Mutating a nanobody against an AcrR family regulator

The target was an AcrR family transcriptional regulator from Actinomycetes.

Target sequence: MAPRKQQEIFDATLALLARRGYESLTIEGVAELSGVNKTTIYRWWPSKPALLAAALMEADALAFDPPDTGTLRGDLEALVEGVIALLTSPPSSDIAVAALGAAVHHPELNIGAFFADRFAREQEIFERARSRGEPAATADPLMVLDLLAGAVWVRAIFRGLPVEAGFARRAVSAVLDGVAGEEGADSEEGAGEEGAGGGEGAGGEARMGSEEGVGSGGEG

Starting nanobody, numbered sequentially along the chain: QVQLQESGGGLVQPGGSLRLSCAASGSIRRIISSGWYRQTPGNQRELVATININDVKIYADSLKGRFTISRENAENTVYLQMNSLKPEDTAIYYCKYKVRLKSGEVENYWGQGTQVTVSS

Predicted structure:
Amino acid sequence: MAPRKQQEIFDATLALLARRGYESLTIEGVAELSGVNKTTIYRWWPSKPALLAAALMEADALAFDPPDTGTLRGDLEALVEGVIALLTSPPSSDIAVAALGAAVHHPELNIGAFFADRFAREQEIFERARSRGEPAATADPLMVLDLLAGAVWVRAIFRGLPVEAGFARRAVSAVLDGVAGEEGADSEEGAGEEGAGGGEGAGGEARMGSEEGVGSGGEG
Amino acid sequence: QVQLQESGGGLVQPGGSLRLSCAASGSIRRIISSGWYRQTPGNQRELVATININDVKIYADSLKGRFTISRENAENTVYLQMNSLKPEDTAIYYCKYKVRLKSGEVENYWGQGTQVTVSS
């Protein structure tokens, strides 16, 4: 059973993480900012790492629902836009950087559980695309998602460059067209016959969006 | 409990515009997300647009560029601006809110639906 002011405690935790970094984050500071007695906070989360891990997993400010735009391409573009917003919009951008820094030095935070939970929920996007018969839906979901999220992390955080309008579309196109072209080329070479050769360019041209529409009703 | 008040639908010519609004009231601690879905007879309800607590906007792929979602936090109201309307946009439009209640639960609420009719 969670405390009545759980979300206020999480908001304070994430705000202090963003402003002061992990080392300066204290349960006493969270109590002051949230207005909740520190004894109450300690009863539910017995340590700073436990509190931060809970905040990352359960804060409404970080809530995640997988997109359902009707196509794999649209869903992946929406996911990338979400990562861009996470990494470039205060206060979430400060939270993300501080949490990454903390996770490097504090394995008890179990940041991998956060990403595993996100990945498990993202599988729905690929399942729907397979149900629609989209050709690129056979791509490795983890590889696709890693390439897309990684591109944003490198651009926004490591390089410190703006993420320009259209970045999500270009990134998704690069990843999906790359895997589609690779599969088509492999198939054409493996067959060795002219009939099979007719598919190499076509495989790379198959658009995930051409089979949209069926999955769009799923959010309710 | 939460109540949703929808407005802004109606009859419009092809190429016209409408602006839908949906205000939420009641035992709301926090709005996690809101948006619109639409339904034609014999079909499943489909996404139109959503906006979440972090201002991340998601649109159905077929509707990009024509529809814009926005919100006003002070009044717990979400808006859908629909431009360049086509006869295939004719549907009942339902607003949806995902809410953390003052009681602590997270619940989804649906509006009663607003008819939008685009006819020549």
């Amino acid at each position: 059973m969670a405390p009545r002011k759980q979300q206020e405690i999480f908001d304070a935790t994430l705000a202090l993480l963003a402003r002061r970094g992990y080392e300066s984050l204290t349960i006493e500071g969270v109590a002051e900012l949230s207005g909740v007695n520190k004894t109450t906070i300690y009863r539910w989360w017995p340590s700073k790492p436990a509190l931060l891990a809970a905040a990352l997993m359960e804060a409404d400010a970080l809530a995640f629902d997988p997109p359902d735009t009707g196509t794999l391409r649209g869903d992946l573009e929406a996911l990338v836009e979400g990562v861009i917003a996470l990494l470039t919009s205060p206060p979430s951008s400060d939270i993300a950087v501080a949490a990454l820094g903390a996770a490097v030095h504090h394995p008890e935070l179990n940041i991998g559980a956060f990403f595993a939970d996100r990945f498990a929920r993202e599988q729905e996007i690929f399942e729907r695309a397979r149900s629609r018969g989209e050709p690129a839906a056979t791509a490795d979901p983890l590889m696709v998602l890693d390439l897309l999220a990684g591109a944003v992390w490198v651009r926004a955080i490591f390089r410190g460059l703006p993420v320009e309008a259209g970045f999500a579309r270009r990134a998704v196109s690069a990843v999906l067209d790359g895997v589609a072209g690779e599969e088509g080329a492999d198939s054409e070479e493996g067959a060795g016959e002219e009939g099979a050769g007719g598919g190499e360019g076509a495989g790379g041209e198959a658009r995930m969006g051409s089979e949209e529409g069926v999955g769009s009703g799923g959010e309710g | 409990q939460v109540q949703l008040q929808e407005s802004g639908g109606g009859l419009v010519q092809p190429g016209g515009s409408l602006r839908l609004s949906c205000a939420a009231s009641g035992s709301i601690r926090r709005i996690i997300s809101s948006g619109w879905y639409r339904q034609t007879p014999g079909n499943q309800r489909e996404l139109v647009a959503t906006i979440n607590i972090n201002d991340v906007k998601i649109y159905a792929d077929s509707l990009k560029g024509r529809f814009t979602i926005s919100r006003e936090n002070a009044e717990n109201t979400v808006y859908l601006q629909m431009n360049s309307l086509k006869p295939e946009d004719t549907a009942i439009y339902y607003c949806k809110y995902k809410v953390r209640l003052k009681s602590g639960e997270v619940e989804n609420y649906w509006g009663q639906g607003t008819q939008v009719t685009v006819s020549s």

All structures and binding changes here were predicted by a computational model, and none was measured.

The first mutant combined Asn54His in CDR2 with Lys98Arg in CDR3 and scored far below its parent, the starting design. Asn54 had hydrogen-bonded to the backbone of target Ala61, and Lys98 had formed a salt bridge with target Asp65. The mutant could not be placed reliably, leaving no new contacts to explain the drop, and it was set aside.

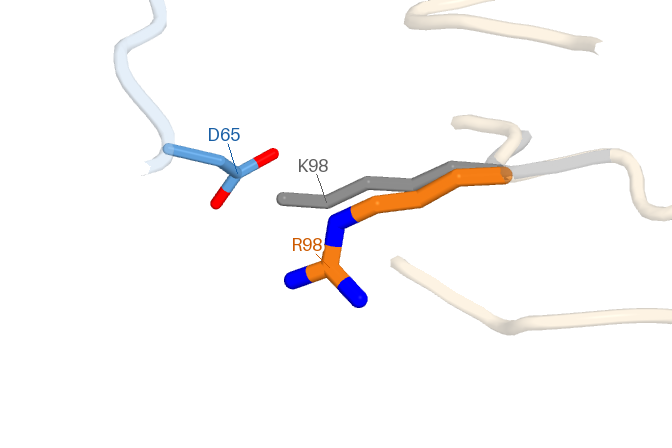
Lys98Arg laid onto the parent's pose near target Asp65, with the old side chain gray, the new one orange and the target blue. Only one of the repeated predictions is pictured each time, with dashes for its possible hydrogen bonds; the discussion ignores those that don't recur across predictions.

With Arg30Ser in CDR1, Asn54Asp in CDR2 and Arg100Tyr in CDR3, predicted affinity fell sharply. In the parent, Arg30 had formed salt bridges with target Asp11 and Asp60, and Arg100 had also paired with Asp60. No dependable pose emerged, but removing positive charges and adding a negative one probably suited this acidic surface poorly. The parent was kept.

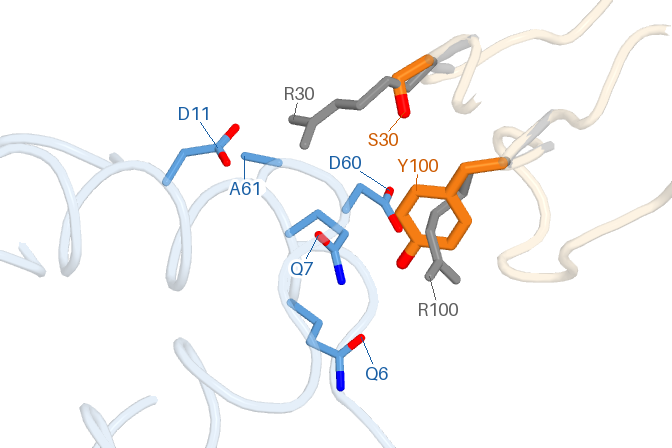
Arg100Tyr and Arg30Ser laid onto the parent's pose near target Gln7, Asp11 and Asp60.

Arg29Tyr in CDR1, paired with Lys98Arg, made the modelled interaction stronger. Arg29 had hydrogen-bonded to the backbone of target Arg4, whereas the tyrosine lay against Gln7 and Glu8 on a target helix and hydrogen-bonded to its Asp11. Arg98 kept the salt bridge to target Asp65. As the pose shifted, binder Asn54 gained a hydrogen bond to target Ser92, binder Arg100 engaged both the backbone and the charge of target Glu58, and binder Asp61 no longer sat near the like charge of target Glu77. The tyrosine's fit may have helped, though neither mutation was tested alone. This mutant became the parent.

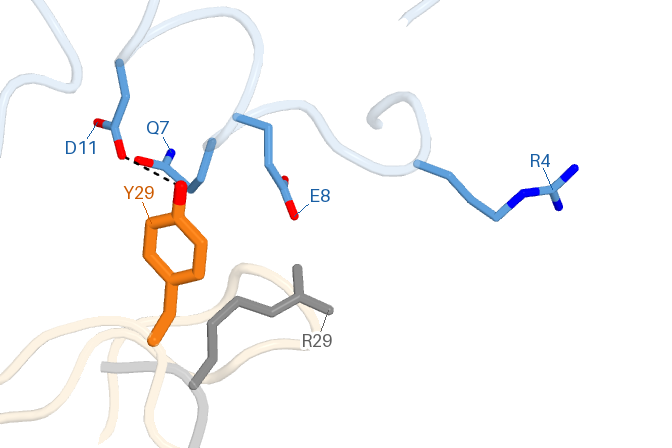
Arg29Tyr with target Arg4, Gln7, Glu8 and Asp11.

A mutant carrying Tyr29Met and the CDR2 mutations Asn54Leu and Ile58Tyr scored far below the new parent. Met29 made no lasting contact. Leu54 rested against target Ala61, Pro91 and Ser92 without the asparagine's hydrogen bonds, and Tyr58 met target Ala78 and Glu81 where isoleucine had met Pro67 and Ala78. The pose moved, and binder Arg100 lost target Glu58. The new packing apparently could not replace the polar contacts, and the mutant was dropped.

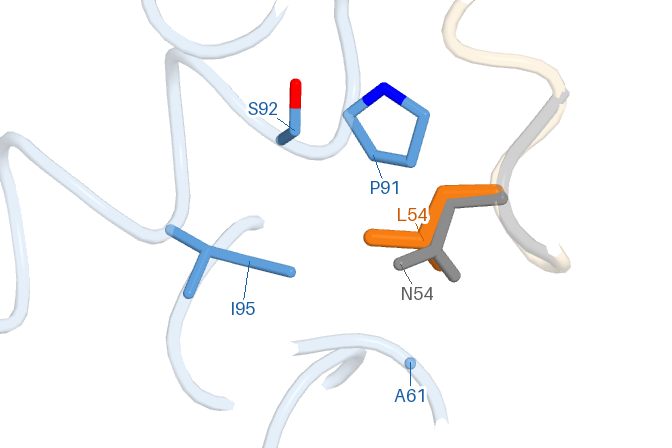
Asn54Leu near target Ala61, Pro91 and Ser92, with the parent laid onto the mutant's pose.

Ile53Pro in CDR2 and Arg100Phe together lowered predicted affinity greatly. Ile53 had leaned on target Asp60, and Arg100 had formed salt bridges with target Glu58 and Asp60. Phenylalanine cannot pair with these acids, and proline may have distorted the loop, but the mutant's placement was too uncertain to tell. Neither mutation was kept.

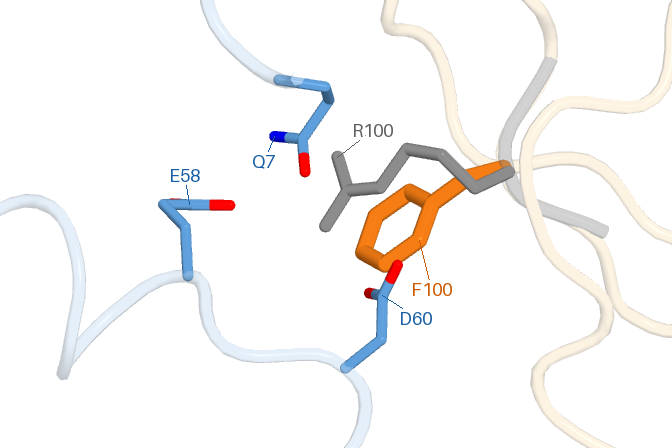
Arg100Phe laid onto the parent's pose near target Gln7, Glu58 and Asp60.

The combination of Arg30Tyr, Asn54Trp and Ile58Thr gave a much weaker modelled interaction. It removed the charge facing target Asp11 and Asp60, put a bulky ring where asparagine had bonded to target Ala61 and Ser92, and shortened the side chain beside target Pro67 and Ala78. Without a trustworthy pose, the cause remained open. The parent stayed.

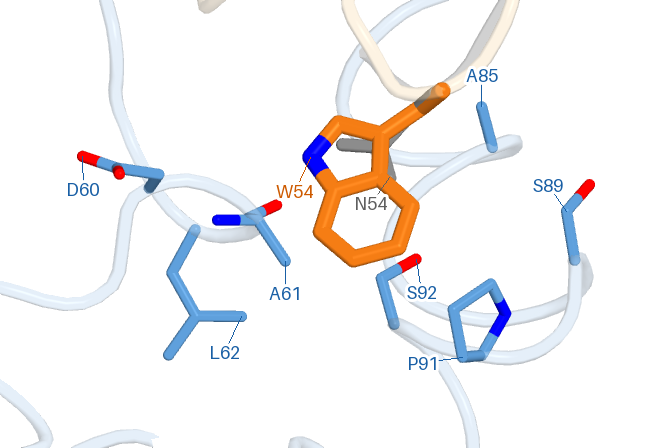
Asn54Trp laid onto the parent's pose near target Ala61, Ala85, Pro91 and Ser92.

Tyr59His in CDR2, together with Arg98Gln, scored below the parent. Either residue at position 59 only grazed target Thr69. Neutral Gln98 merely brushed target Asp65, where arginine had formed a salt bridge, and the links from binder Asn54 to target Ser92 and binder Arg100 to target Glu58 also disappeared. The lost charge seemed the likelier cause, and both mutations were discarded.

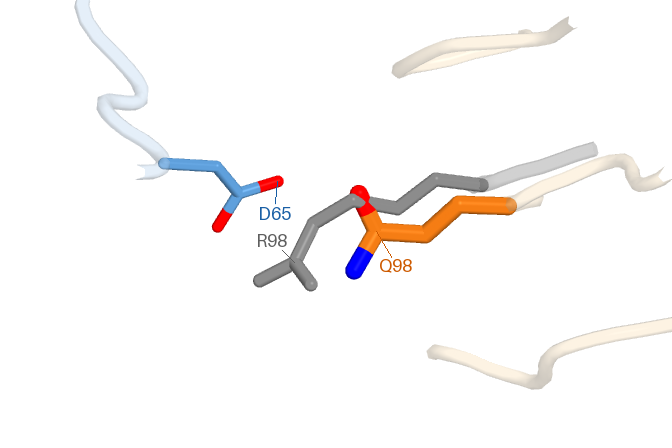
Arg98Gln with target Asp65.

When Asn54Asp, Ile58Arg and Tyr59His were introduced into CDR2, predicted affinity fell steeply. The model found no convincing pose. Unlike asparagine, aspartate cannot donate a side-chain hydrogen bond, which may have mattered at the backbone of target Ala61, and a long, charged arginine may have fitted poorly by target Pro67 and Ala78. The parent was unchanged.

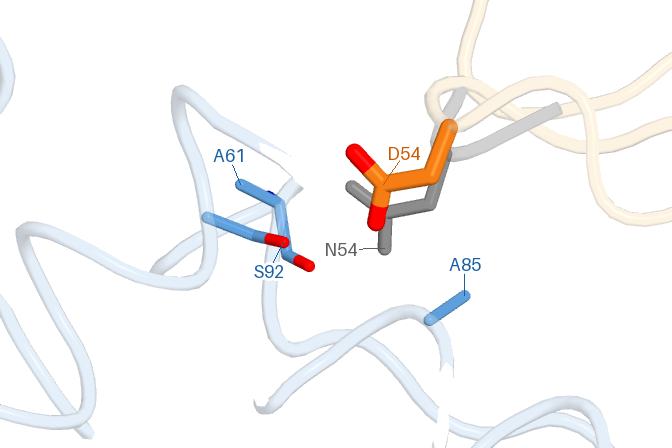
Asn54Asp laid onto the parent's pose near target Ala61, Ala85 and Ser92.

Tyr29His, with Val56Ile in CDR2, weakened the modelled interaction greatly. His29 only skimmed target Glu8 and lacked the tyrosine's hydrogen bond to target Asp11. Val56 had sat against target Gly82, while the larger isoleucine met target Ala85. In the shifted pose, binder Arg30 lost its salt bridge to target Asp60, and binder Asp61 approached the like charge of target Glu81. Either mutation could have driven the shift, and neither was retained.

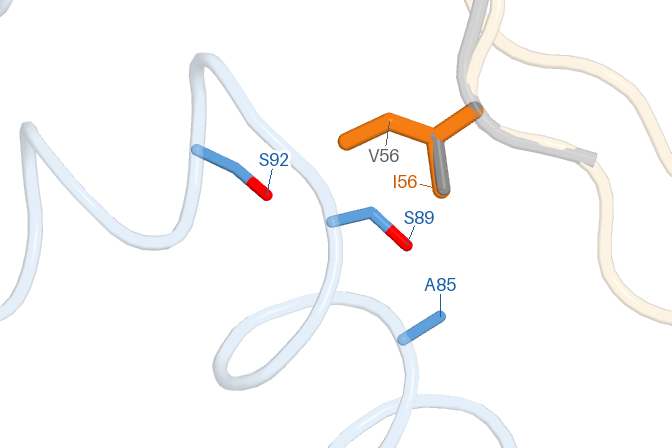
Val56Ile near target Ala85, Ser89 and Ser92, with the parent laid onto the mutant's pose.

The mutant with Tyr29Ser, Ile58Asn and the CDR3 mutation Glu107Ala scored far below the parent. Position 107 had no persistent contact before or after. Ser29 gave up target Gln7, Glu8 and Asp11, and Asn58 gave up target Pro67 and Ala78, as the pose shifted. Losing both patches plausibly explained the result, and the parent was kept.

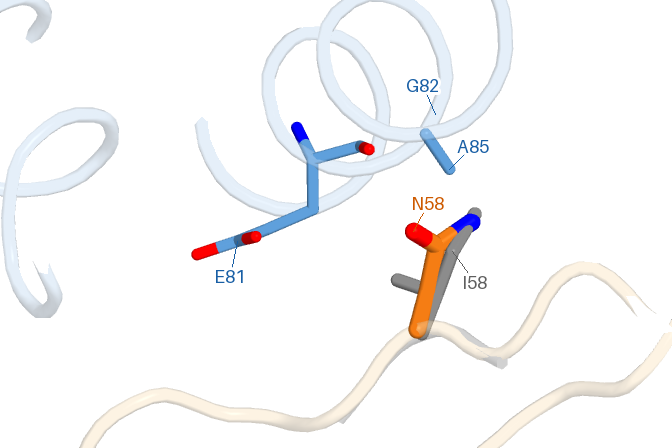
Ile58Asn near target Glu81, Gly82 and Ala85, with the parent laid onto the mutant's pose.

Ile53Trp plus Arg100Asn brought a large fall in predicted affinity. Both original residues had contacted target Asp60. The complex could not be modelled with confidence, but asparagine lacks the reach and charge for arginine's salt bridges, and tryptophan may have crowded the site. The mutant was set aside.

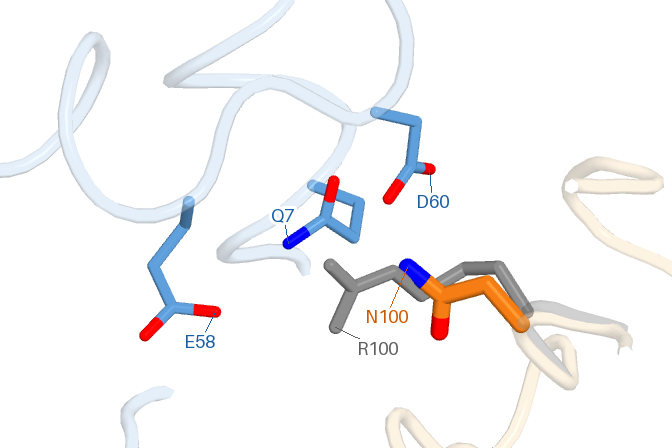
Arg100Asn laid onto the parent's pose near target Gln7, Glu58 and Asp60.

With Asn54His, Ile58Thr and Tyr59Phe, predicted affinity rose. His54 kept the hydrogen bond to the backbone of target Ala61 and, in place of the bond to target Ser92, settled against target Ala61 and Ala85. Thr58 held target Ala78 but not Pro67, and Phe59 remained at the edge of target Thr69. A ring that both packs and hydrogen-bonds may suit position 54, although its contribution was not isolated. His54 and Arg98 had scored poorly together in the starting design, so their effect seemed to depend on the other residues. This mutant became the parent.

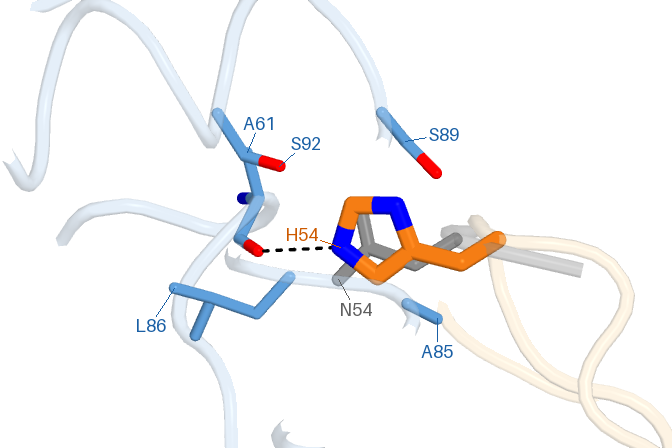
Asn54His with target Ala61, Ala85, Leu86, Ser89 and Ser92.

Tyr29Gln, Arg30Lys and Ile53Pro left the modelled interaction far weaker than in that parent. No reliable pose was obtained. Lysine preserved the charge facing target Asp11 and Asp60, but it lacks arginine's broad hydrogen-bonding group. Loss of the ring beside target Gln7 and Glu8, or proline's constraint on CDR2, could equally have mattered. None was carried forward.

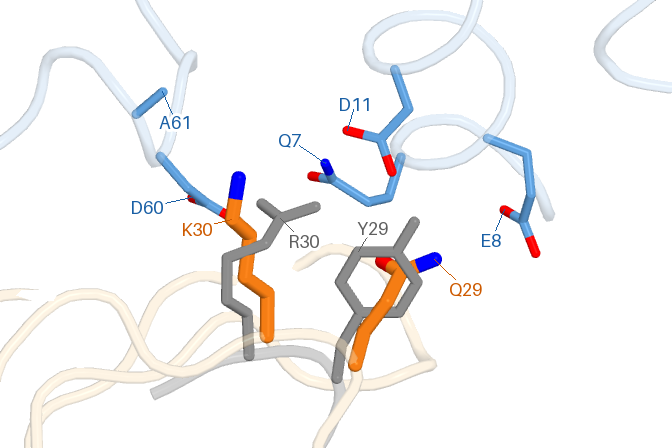
Arg30Lys and Tyr29Gln with target Gln7, Glu8, Asp11 and Asp60.

Arg30Met with Arg98Ser scored far below the parent. There, Arg30 had paired with target Asp11 and Asp60, and Arg98 had rested against target Asp65. The mutant's position was uncertain, but the result fitted a need for positive side chains opposite these acids. The parent stayed.

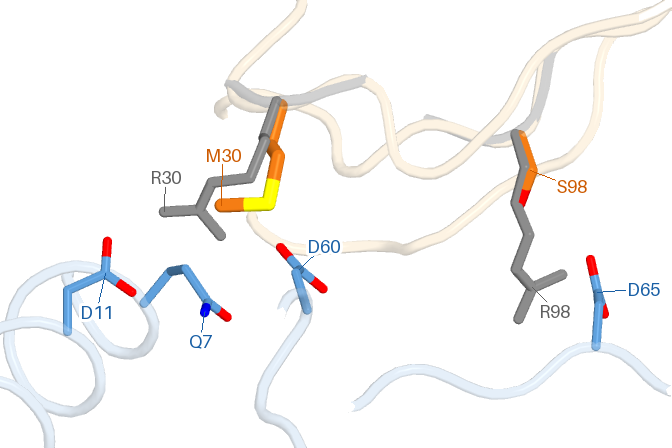
Arg30Met and Arg98Ser laid onto the parent's pose near target Gln7, Asp11, Asp60 and Asp65.

After Ile32Tyr in CDR1 and the reversion Phe59Tyr, predicted affinity fell sharply. Ile32 had lain against target Asp60, whereas Tyr32 met target Phe64 and Asp65 and hydrogen-bonded to target Arg121 in a different pose. Position 59 lost its faint contact with target Thr69. The larger side chain at 32 may not have fitted the original arrangement, and the mutant was dropped.

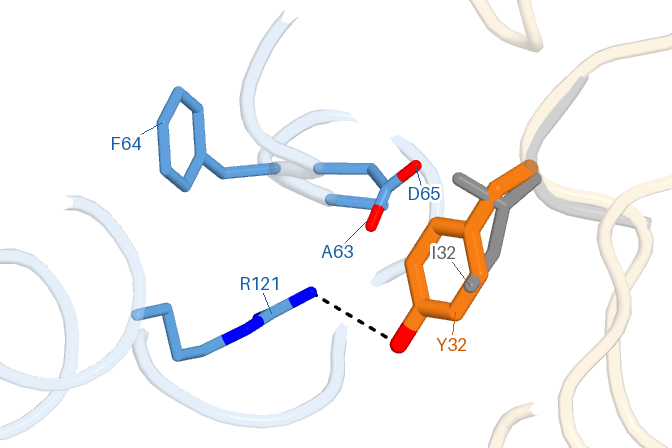
Ile32Tyr near target Phe64, Asp65 and Arg121, with the parent laid onto the mutant's pose.

Thr58Asn combined with Phe59Tyr made the modelled interaction weaker. Position 58 still met target Ala78 and position 59 still grazed target Thr69, so the contacts did not explain the decline. The parent was retained.

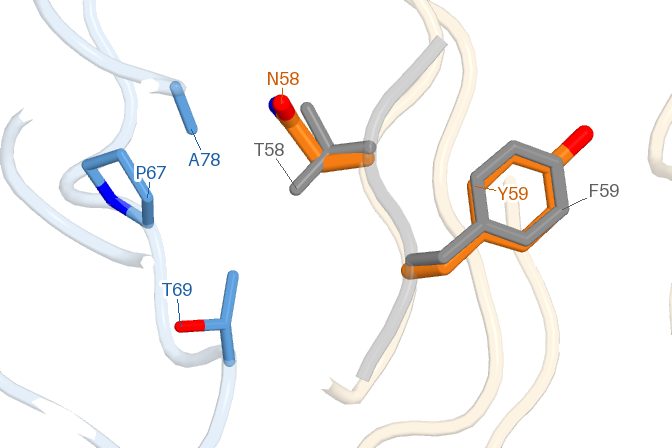
Thr58Asn and Phe59Tyr with target Pro67, Thr69 and Ala78.

The best design carried Arg29Tyr, Asn54His, Ile58Thr, Tyr59Phe and Lys98Arg. It scored far above the starting nanobody, and its interface was predicted with confidence.

Final sequence: QVQLQESGGGLVQPGGSLRLSCAASGSIYRIISSGWYRQTPGNQRELVATINIHDVKTFADSLKGRFTISRENAENTVYLQMNSLKPEDTAIYYCKYRVRLKSGEVENYWGQGTQVTVSS

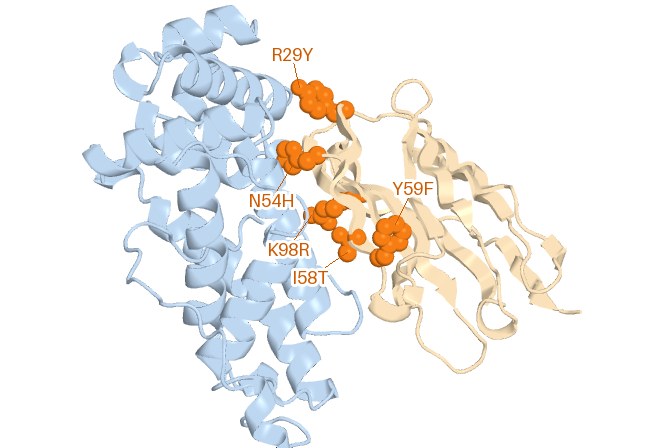
The final complex, with the target pale blue, the binder pale orange and the side chains that differ from the start as orange spheres.

Against this target, the predictions favored positive side chains facing an acidic surface: binder Arg30 at target Asp11 and Asp60, Arg100 at target Glu58 and Asp60, and Arg98 at target Asp65. They also favored rings that pack and hydrogen-bond at once, with binder Tyr29 along the target helix bearing Gln7, Glu8 and Asp11, and His54 by target Ala61 and Ala85. Compact side chains completed the preferred fit: binder Ile32 at target Asp60, Val56 at target Glu81 and Thr58 at target Ala78. The unchanged framework added Leu47 and Asp61 at target Thr69 and a salt bridge from Lys64 to target Glu77.

The predictions disfavored mutants that neutralized the arginines at binder positions 30, 98 or 100, replaced Tyr29 or Ile53, enlarged positions 32, 56 or 58, or put aspartate, leucine or tryptophan at 54. Every mutant carried more than one mutation, so these preferences remained inferences from combinations.